Engineer: The target is a DUF302 domain-containing protein from Gammaproteobacteria, and the binder is a nanobody.

Target sequence: MKASLKSLSDNIAQANDLFYLNNKSLDTVIGIMDKSLRKQGMQAEAISIDCVPLNKKIVFLLHDAKPDQADIAFGNKAGDINSTRQISLSELTVPVILTFMQEYFT

Starting nanobody: QVQLQESGGGLVQAGGSLRLSCTTSGFTISDSILSWFRQAPGEEREFVGRILVVFDSTRYADSVKGRFTISRDNAKNTFYLQMNSLKTEDTAVYYCAALRLFSDDDYWGQGTQVTVSS

Backbone model:
Amino acid sequence: MKASLKSLSDNIAQANDLFYLNNKSLDTVIGIMDKSLRKQGMQAEAISIDCVPLNKKIVFLLHDAKPDQADIAFGNKAGDINSTRQISLSELTVPVILTFMQEYFT
Amino acid sequence: QVQLQESGGGLVQAGGSLRLSCTTSGFTISDSILSWFRQAPGEEREFVGRILVVFDSTRYADSVKGRFTISRDNAKNTFYLQMNSLKTEDTAVYYCAALRLFSDDDYWGQGTQVTVSS
């Protein structure tokens, strides 16, 4: 696992734990996509936070060519895209990720 | 029911151009990685190019960069491979593929033959 993927994954896991403490009725699932992306010619990995009861998902995409930043998409399992953002990995702290989850999932 | 169907393959002279189409149905392409692959006889399938629709970003294999272009028409649920300056080594069966970022579902077309004669 790349250091950037591990660091972001750890921050997402911490944000998810904090989110659950205040939102016990909203179950979220964290997923990692790396092999399927590379099979389809993406030189990237992704981490997702899936709020299954709401049919809402956040996908963080890490491109090999842009190692200092993440592309983020907010959408649902049907593929409807609500919004997107681009942010540096240094700014994707636990409080920032938690804010994204609170704003999109609540 | 998801389907991907390639069309537009055929015989073309070296130096010529050809446009392949991939018509999609049964899913929304807005969260998709839409890809083209090719396989020559006796060879492994190789990546040609893809578009990440959410961020409108493209990537091509070095062997086709500058000659091939991927585009899409969301209204027709279709994406394209424009192939210019074709070479005999571009002869292959071309496959379109889709990967849904938000569902992690992977879909493949049946393939269309492209033959480049000298």

How does this design sit on the target?

Analyst: In the binder's CDR3, F102 lies against target K57, V59, A73 through N76 and I81, while L99 rests on target M33, S36, L37 and Q40. CDR2 covers target M42 with R50 and L52, and reaches target L61, D71 and T84 with F55. In CDR1, S35 hydrogen-bonds to target Q40. All the structures and binding effects we discuss are computed, with none measured.

Engineer: Call the best design at any point the parent sequence. What does R59→L/L101→M/D106→K do to it?

Analyst: It is predicted to be severely damaging. In the parent, binder R59 touches target Q43, L101 touches target M33, and D106 forms a salt bridge with target K39. The candidate has no reliable placement. Reversing a charge beside that lysine could be responsible, but the replacements are not separated.

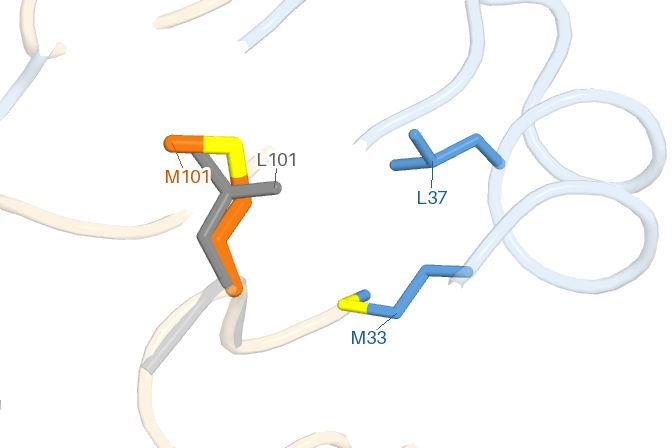
Binder L101→M near target M33 and L37, with the old side chain gray, the new one orange and target residues blue. Only one of the repeated predictions is pictured each time, with dashes for its possible hydrogen bonds; only those that persist from model to model count as bonds in the text.

Engineer: What about S35→D/L99→V/D104→K?

Analyst: This candidate is predicted to be damaging. The nanobody sits differently, and none of the new residues holds a lasting contact. Gone are the hydrogen bonds from binder S35 to target Q40 and from binder D104 to target S36, along with the leucine's packing along that helix.

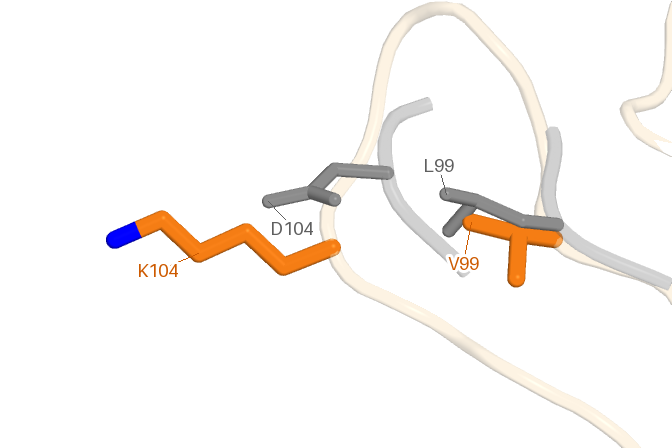
Binder L99→V/D104→K, with the old binder overlaid on the new pose and no target residue near enough to draw.

Engineer: And L52→F alone?

Analyst: The prediction is that it is highly damaging. Phenylalanine keeps leucine's contact with target M42 and adds target L61, while binder R50 gains a hydrogen bond to the backbone of target G41. However, binder S35 loses its bonds to target Q40, and binder F47 leaves target G41. The larger ring may push the neighbouring interface out of position.

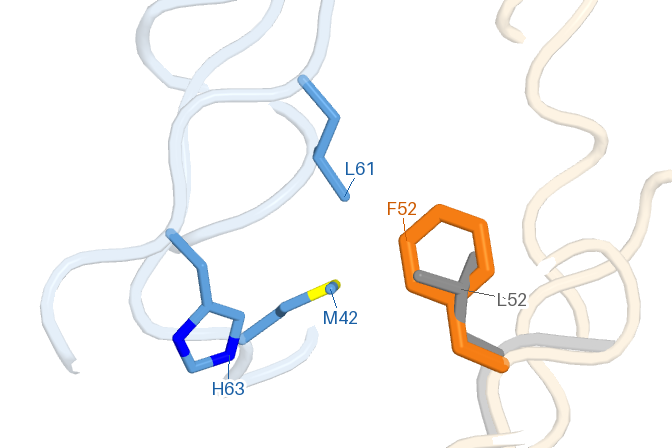
Binder L52→F beside target M42, L61 and H63.

Engineer: How does R59→Q/F102→I fare?

Analyst: It is predicted to be very damaging. No dependable pose remains to compare with binder R59 on target Q43 and binder F102 across the target strands. A branched isoleucine may substitute poorly for a flat ring, though this pair cannot establish that.

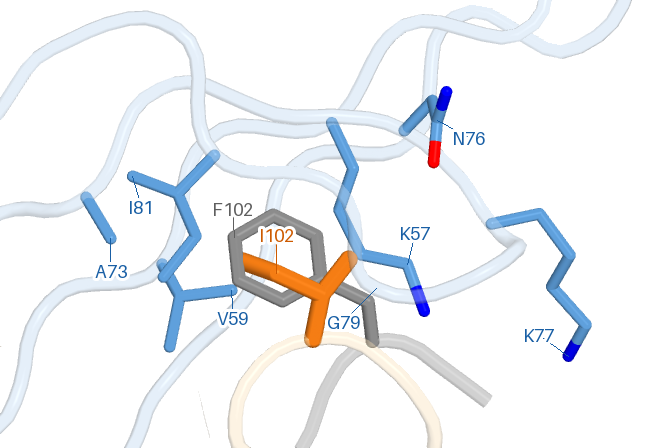
Binder F102→I among target K57, V59, A73, N76 and I81.

Engineer: What happens with F55→N/F102→R?

Analyst: That pair is predicted to be severely damaging, and the binding mode becomes uncertain. Binder F55 and F102 both cover target strands in the parent, around target L61 and V59 respectively. Polar or charged side chains probably suit those largely nonpolar patches less well.

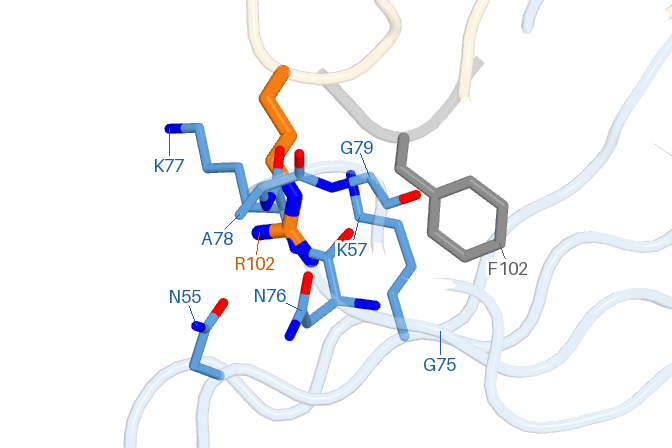
Binder F102→R, overlaid on the earlier pose, near target N55, K57 and G75 through G79.

Engineer: And R100→G?

Analyst: Even alone, it is predicted to be highly damaging. Binder R100 hydrogen-bonds to the backbone of target K77 and A78, and with glycine the nanobody cannot be placed with confidence. Removing the side chain may both release that target loop and make CDR3 too flexible.

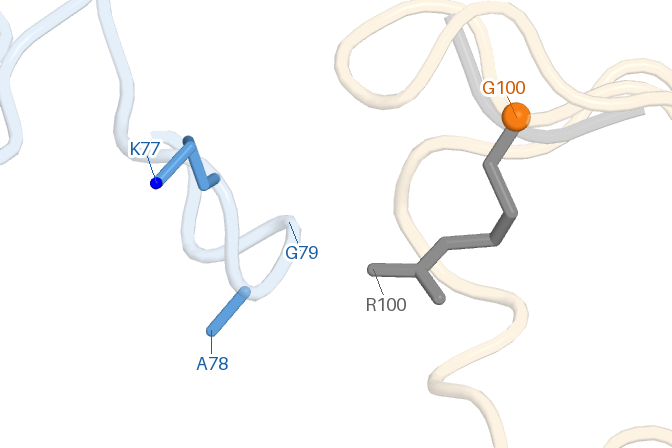
Binder R100→G beside target K77, A78 and G79.

Engineer: What does T58→I do?

Analyst: It is predicted to be tolerated, with essentially no change, so the parent sequence stays. Neither side chain steadily engages the target, which probably explains the indifference. Binder R100 loses its bond to target K77 at no apparent cost.

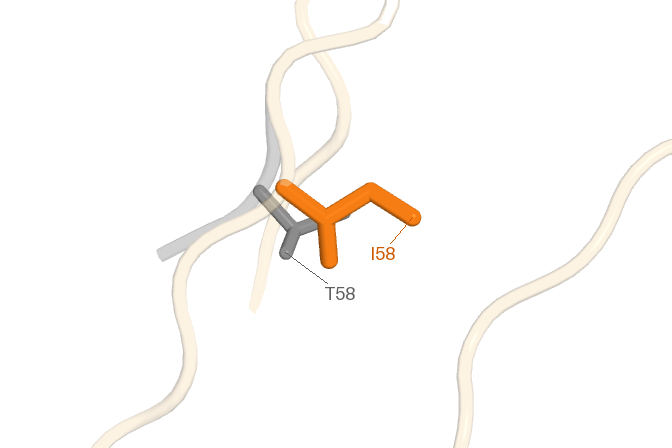
Binder T58→I, with no target residue close enough to show.

Engineer: How about R59→M?

Analyst: This replacement is predicted to be advantageous, and it enters the parent sequence. Arginine lies against target Q43, whereas methionine has no persistent contact here, and the bond from binder R100 to target K77 drops out. The contacts do not explain the gain.

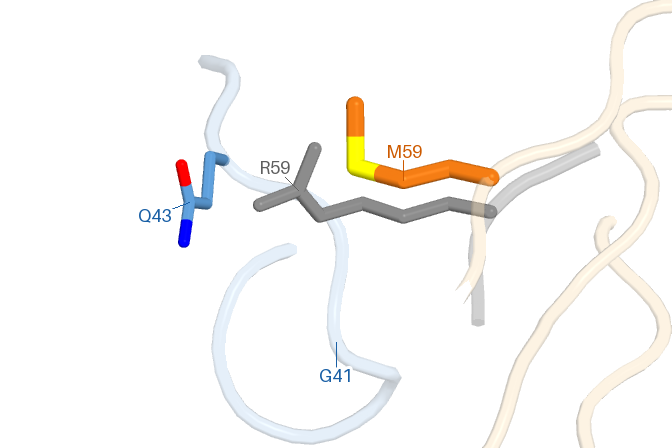
Binder R59→M near target G41 and Q43.

Engineer: On that parent, what comes of F102→Q/D104→V?

Analyst: The pair is predicted to be strongly damaging. It removes the ring lying over the target strands and the carboxylate that hydrogen-bonds to target S36, and no trustworthy pose results. Either loss could contribute.

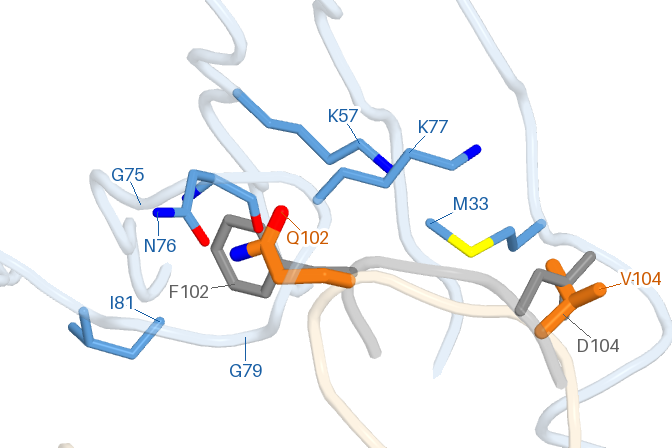
Binder F102→Q/D104→V with target M33, K57, G75, N76 and I81.

Engineer: And F102→L by itself?

Analyst: It is predicted to be severely damaging. Leucine keeps the backbone hydrogen bond to target K57 and touches target V59, G75, G79 and I81, but gives up target A73, F74 and N76. Binder L99 and L101 also come off target M33, and added contacts elsewhere do not compensate. This site seems to need the ring's breadth as well as its hydrophobicity.

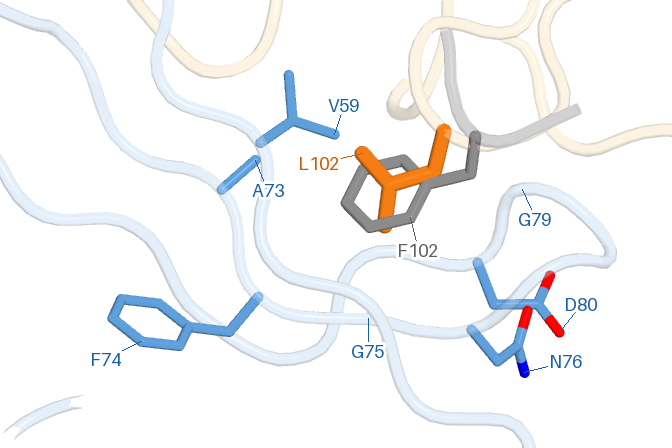
Binder F102→L against target V59, A73 through N76, and G79.

Engineer: What about R50→V/D104→N?

Analyst: This candidate is predicted to be advantageous and becomes the parent sequence. Binder V50 keeps arginine's contact with target M42 and adds target G41. Binder N104, like aspartate, touches target M33 and hydrogen-bonds to target S36. Nearby, binder I33 shifts from target M42 to L37, and binder F55 gains target A73. A compact nonpolar residue may suit the methionine better than arginine does, but the credit belongs to the pair.

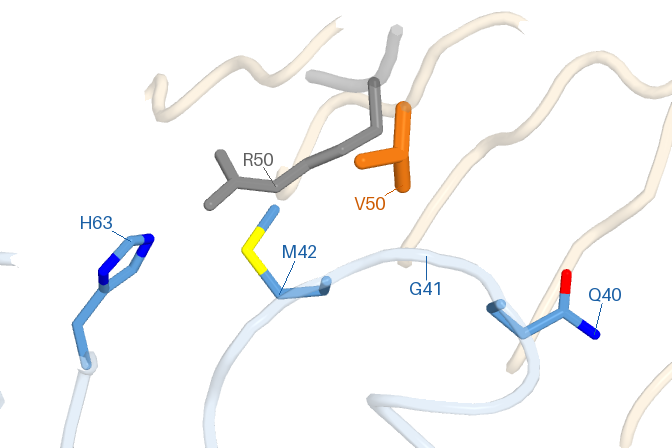
Binder R50→V near target Q40, G41, M42 and H63.

Engineer: What follows from N104→I?

Analyst: It is predicted to be damaging, so asparagine stays. Isoleucine only grazes target M33, and its side chain cannot hydrogen-bond to target S36. Binder R100 regains its bond to target K77, evidently without making up the difference. A small polar group seems the better match here.

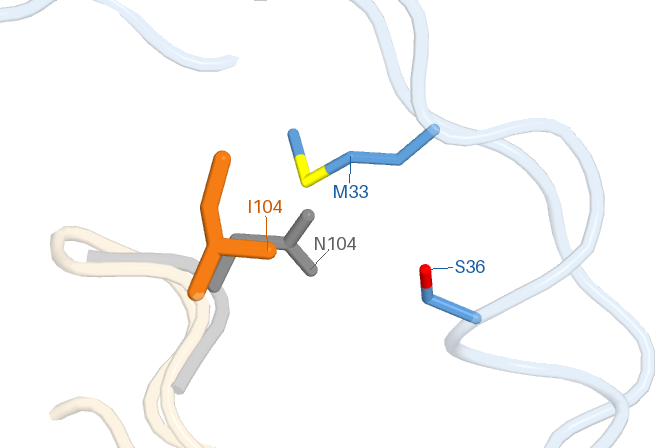
Binder N104→I beside target M33 and S36.

Engineer: How does S35→Y/S57→Y/M59→S compare?

Analyst: The set is predicted to be highly damaging. Binder Y57 trades serine's hydrogen bond to target H63 for one to target D71, and spreads over target L61, H63 and K66. Binder M59, which touches target Q43 in this parent, gives way to a serine bonded to the backbone of target G41. But binder Y35 merely leans on target Q40 without serine's hydrogen bonds, and binder F37 loses that glutamine. Crowding there may outweigh the new contacts.

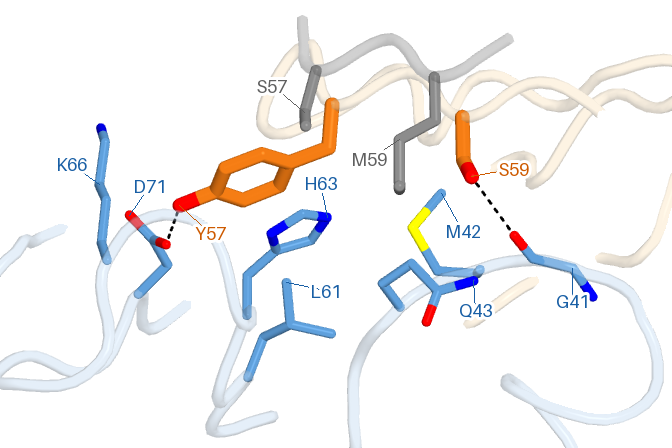
Binder S57→Y/M59→S with target G41, Q43, L61, H63, K66 and D71.

Engineer: And S35→M/A97→V?

Analyst: That is predicted to be very damaging, leaving no credible pose. In the parent, binder S35 bonds to target Q40 and binder A97 just brushes it. Enlarging both removes a hydroxyl and plausibly leaves too little room for the glutamine.

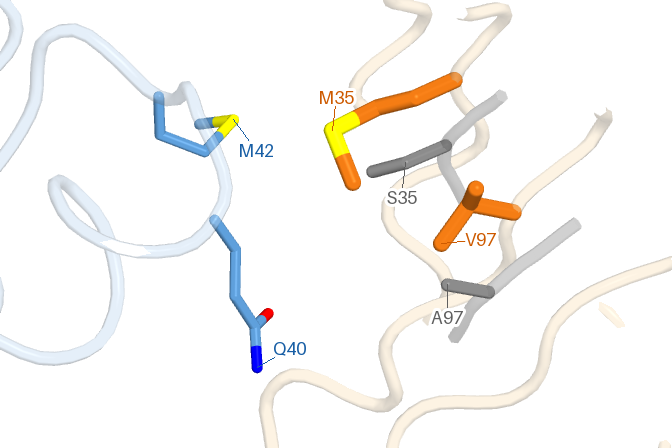
Binder S35→M/A97→V near target Q40 and M42.

Engineer: What does S57→N do?

Analyst: It is predicted to be tolerated, about level with the parent sequence, and is not carried forward. Serine's hydrogen bond to target H63 gives way to glancing contacts with target M42, K66 and D71, suggesting that this bond is dispensable.

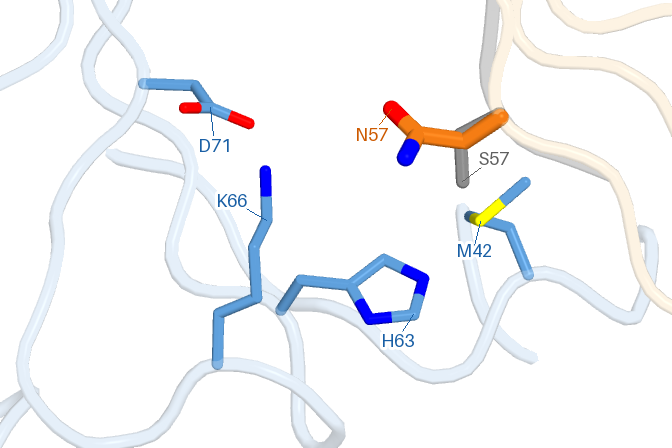
Binder S57→N among target M42, H63, K66 and D71.

Engineer: What about S30→D/S57→F/S103→T?

Analyst: Together they are predicted to be advantageous, and all are kept. Binder F57 exchanges serine's hydrogen bond for packing across target M42, L61, H63, K66 and D71. Binder T103 settles against target K77, which serine only skims. Binder D30 loses serine's bond to the backbone of target G79, and binder R100 switches its bond from target A78 to K77. The ring's broad coverage is a plausible source of the gain, but no candidate isolates it.

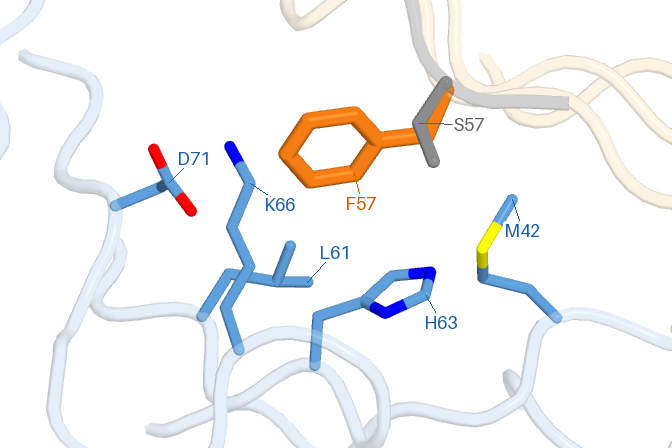
Binder S57→F with target M42, L61, H63, K66 and D71.

Engineer: Which design is best overall?

Analyst: That one, carrying S30→D/R50→V/S57→F/R59→M/S103→T/D104→N. It is predicted to be far better than the start, with a confidently modelled interface.

Final nanobody: QVQLQESGGGLVQAGGSLRLSCTTSGFTIDDSILSWFRQAPGEEREFVGVILVVFDFTMYADSVKGRFTISRDNAKNTFYLQMNSLKTEDTAVYYCAALRLFTNDDYWGQGTQVTVSS

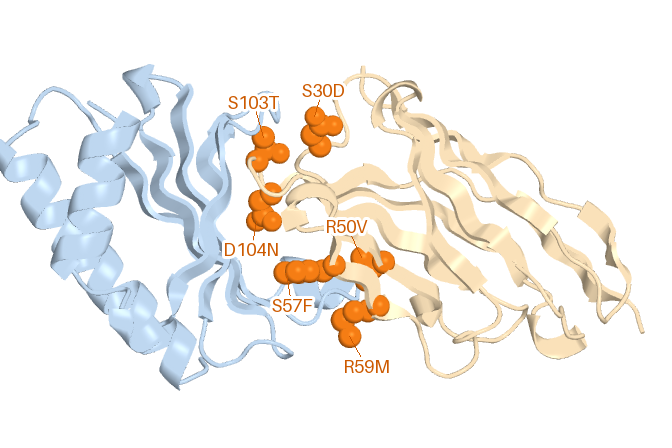
The whole final complex, with the target pale blue, the binder pale orange and side chains that differ from the start as orange spheres.

Engineer: So what does this target want from a binder?

Analyst: The predictions favor aromatic rings over its strands. The clearest case is binder F102, where even leucine falls far short. Binder F55 and F57 cover the area around target L61 and D71, although their support comes from combined replacements. Around target M42, the favored design has V50 and L52, with methionine preferred over arginine at binder position 59.

They also favor a few well-placed polar groups: a small S35 bonding to target Q40, R100 reaching the backbone of the target K77 loop, and a hydrogen-bonding residue such as N104 facing target S36. Binder L99 supplies nonpolar packing along the same helix.

The predictions argue against losing the ring at binder position 102, and against glycine at 100, phenylalanine at 52, isoleucine at 104 and, less certainly, bulk at 35. Candidates that gain contacts while giving up the hydrogen bonds to target Q40 are predicted to fare much worse.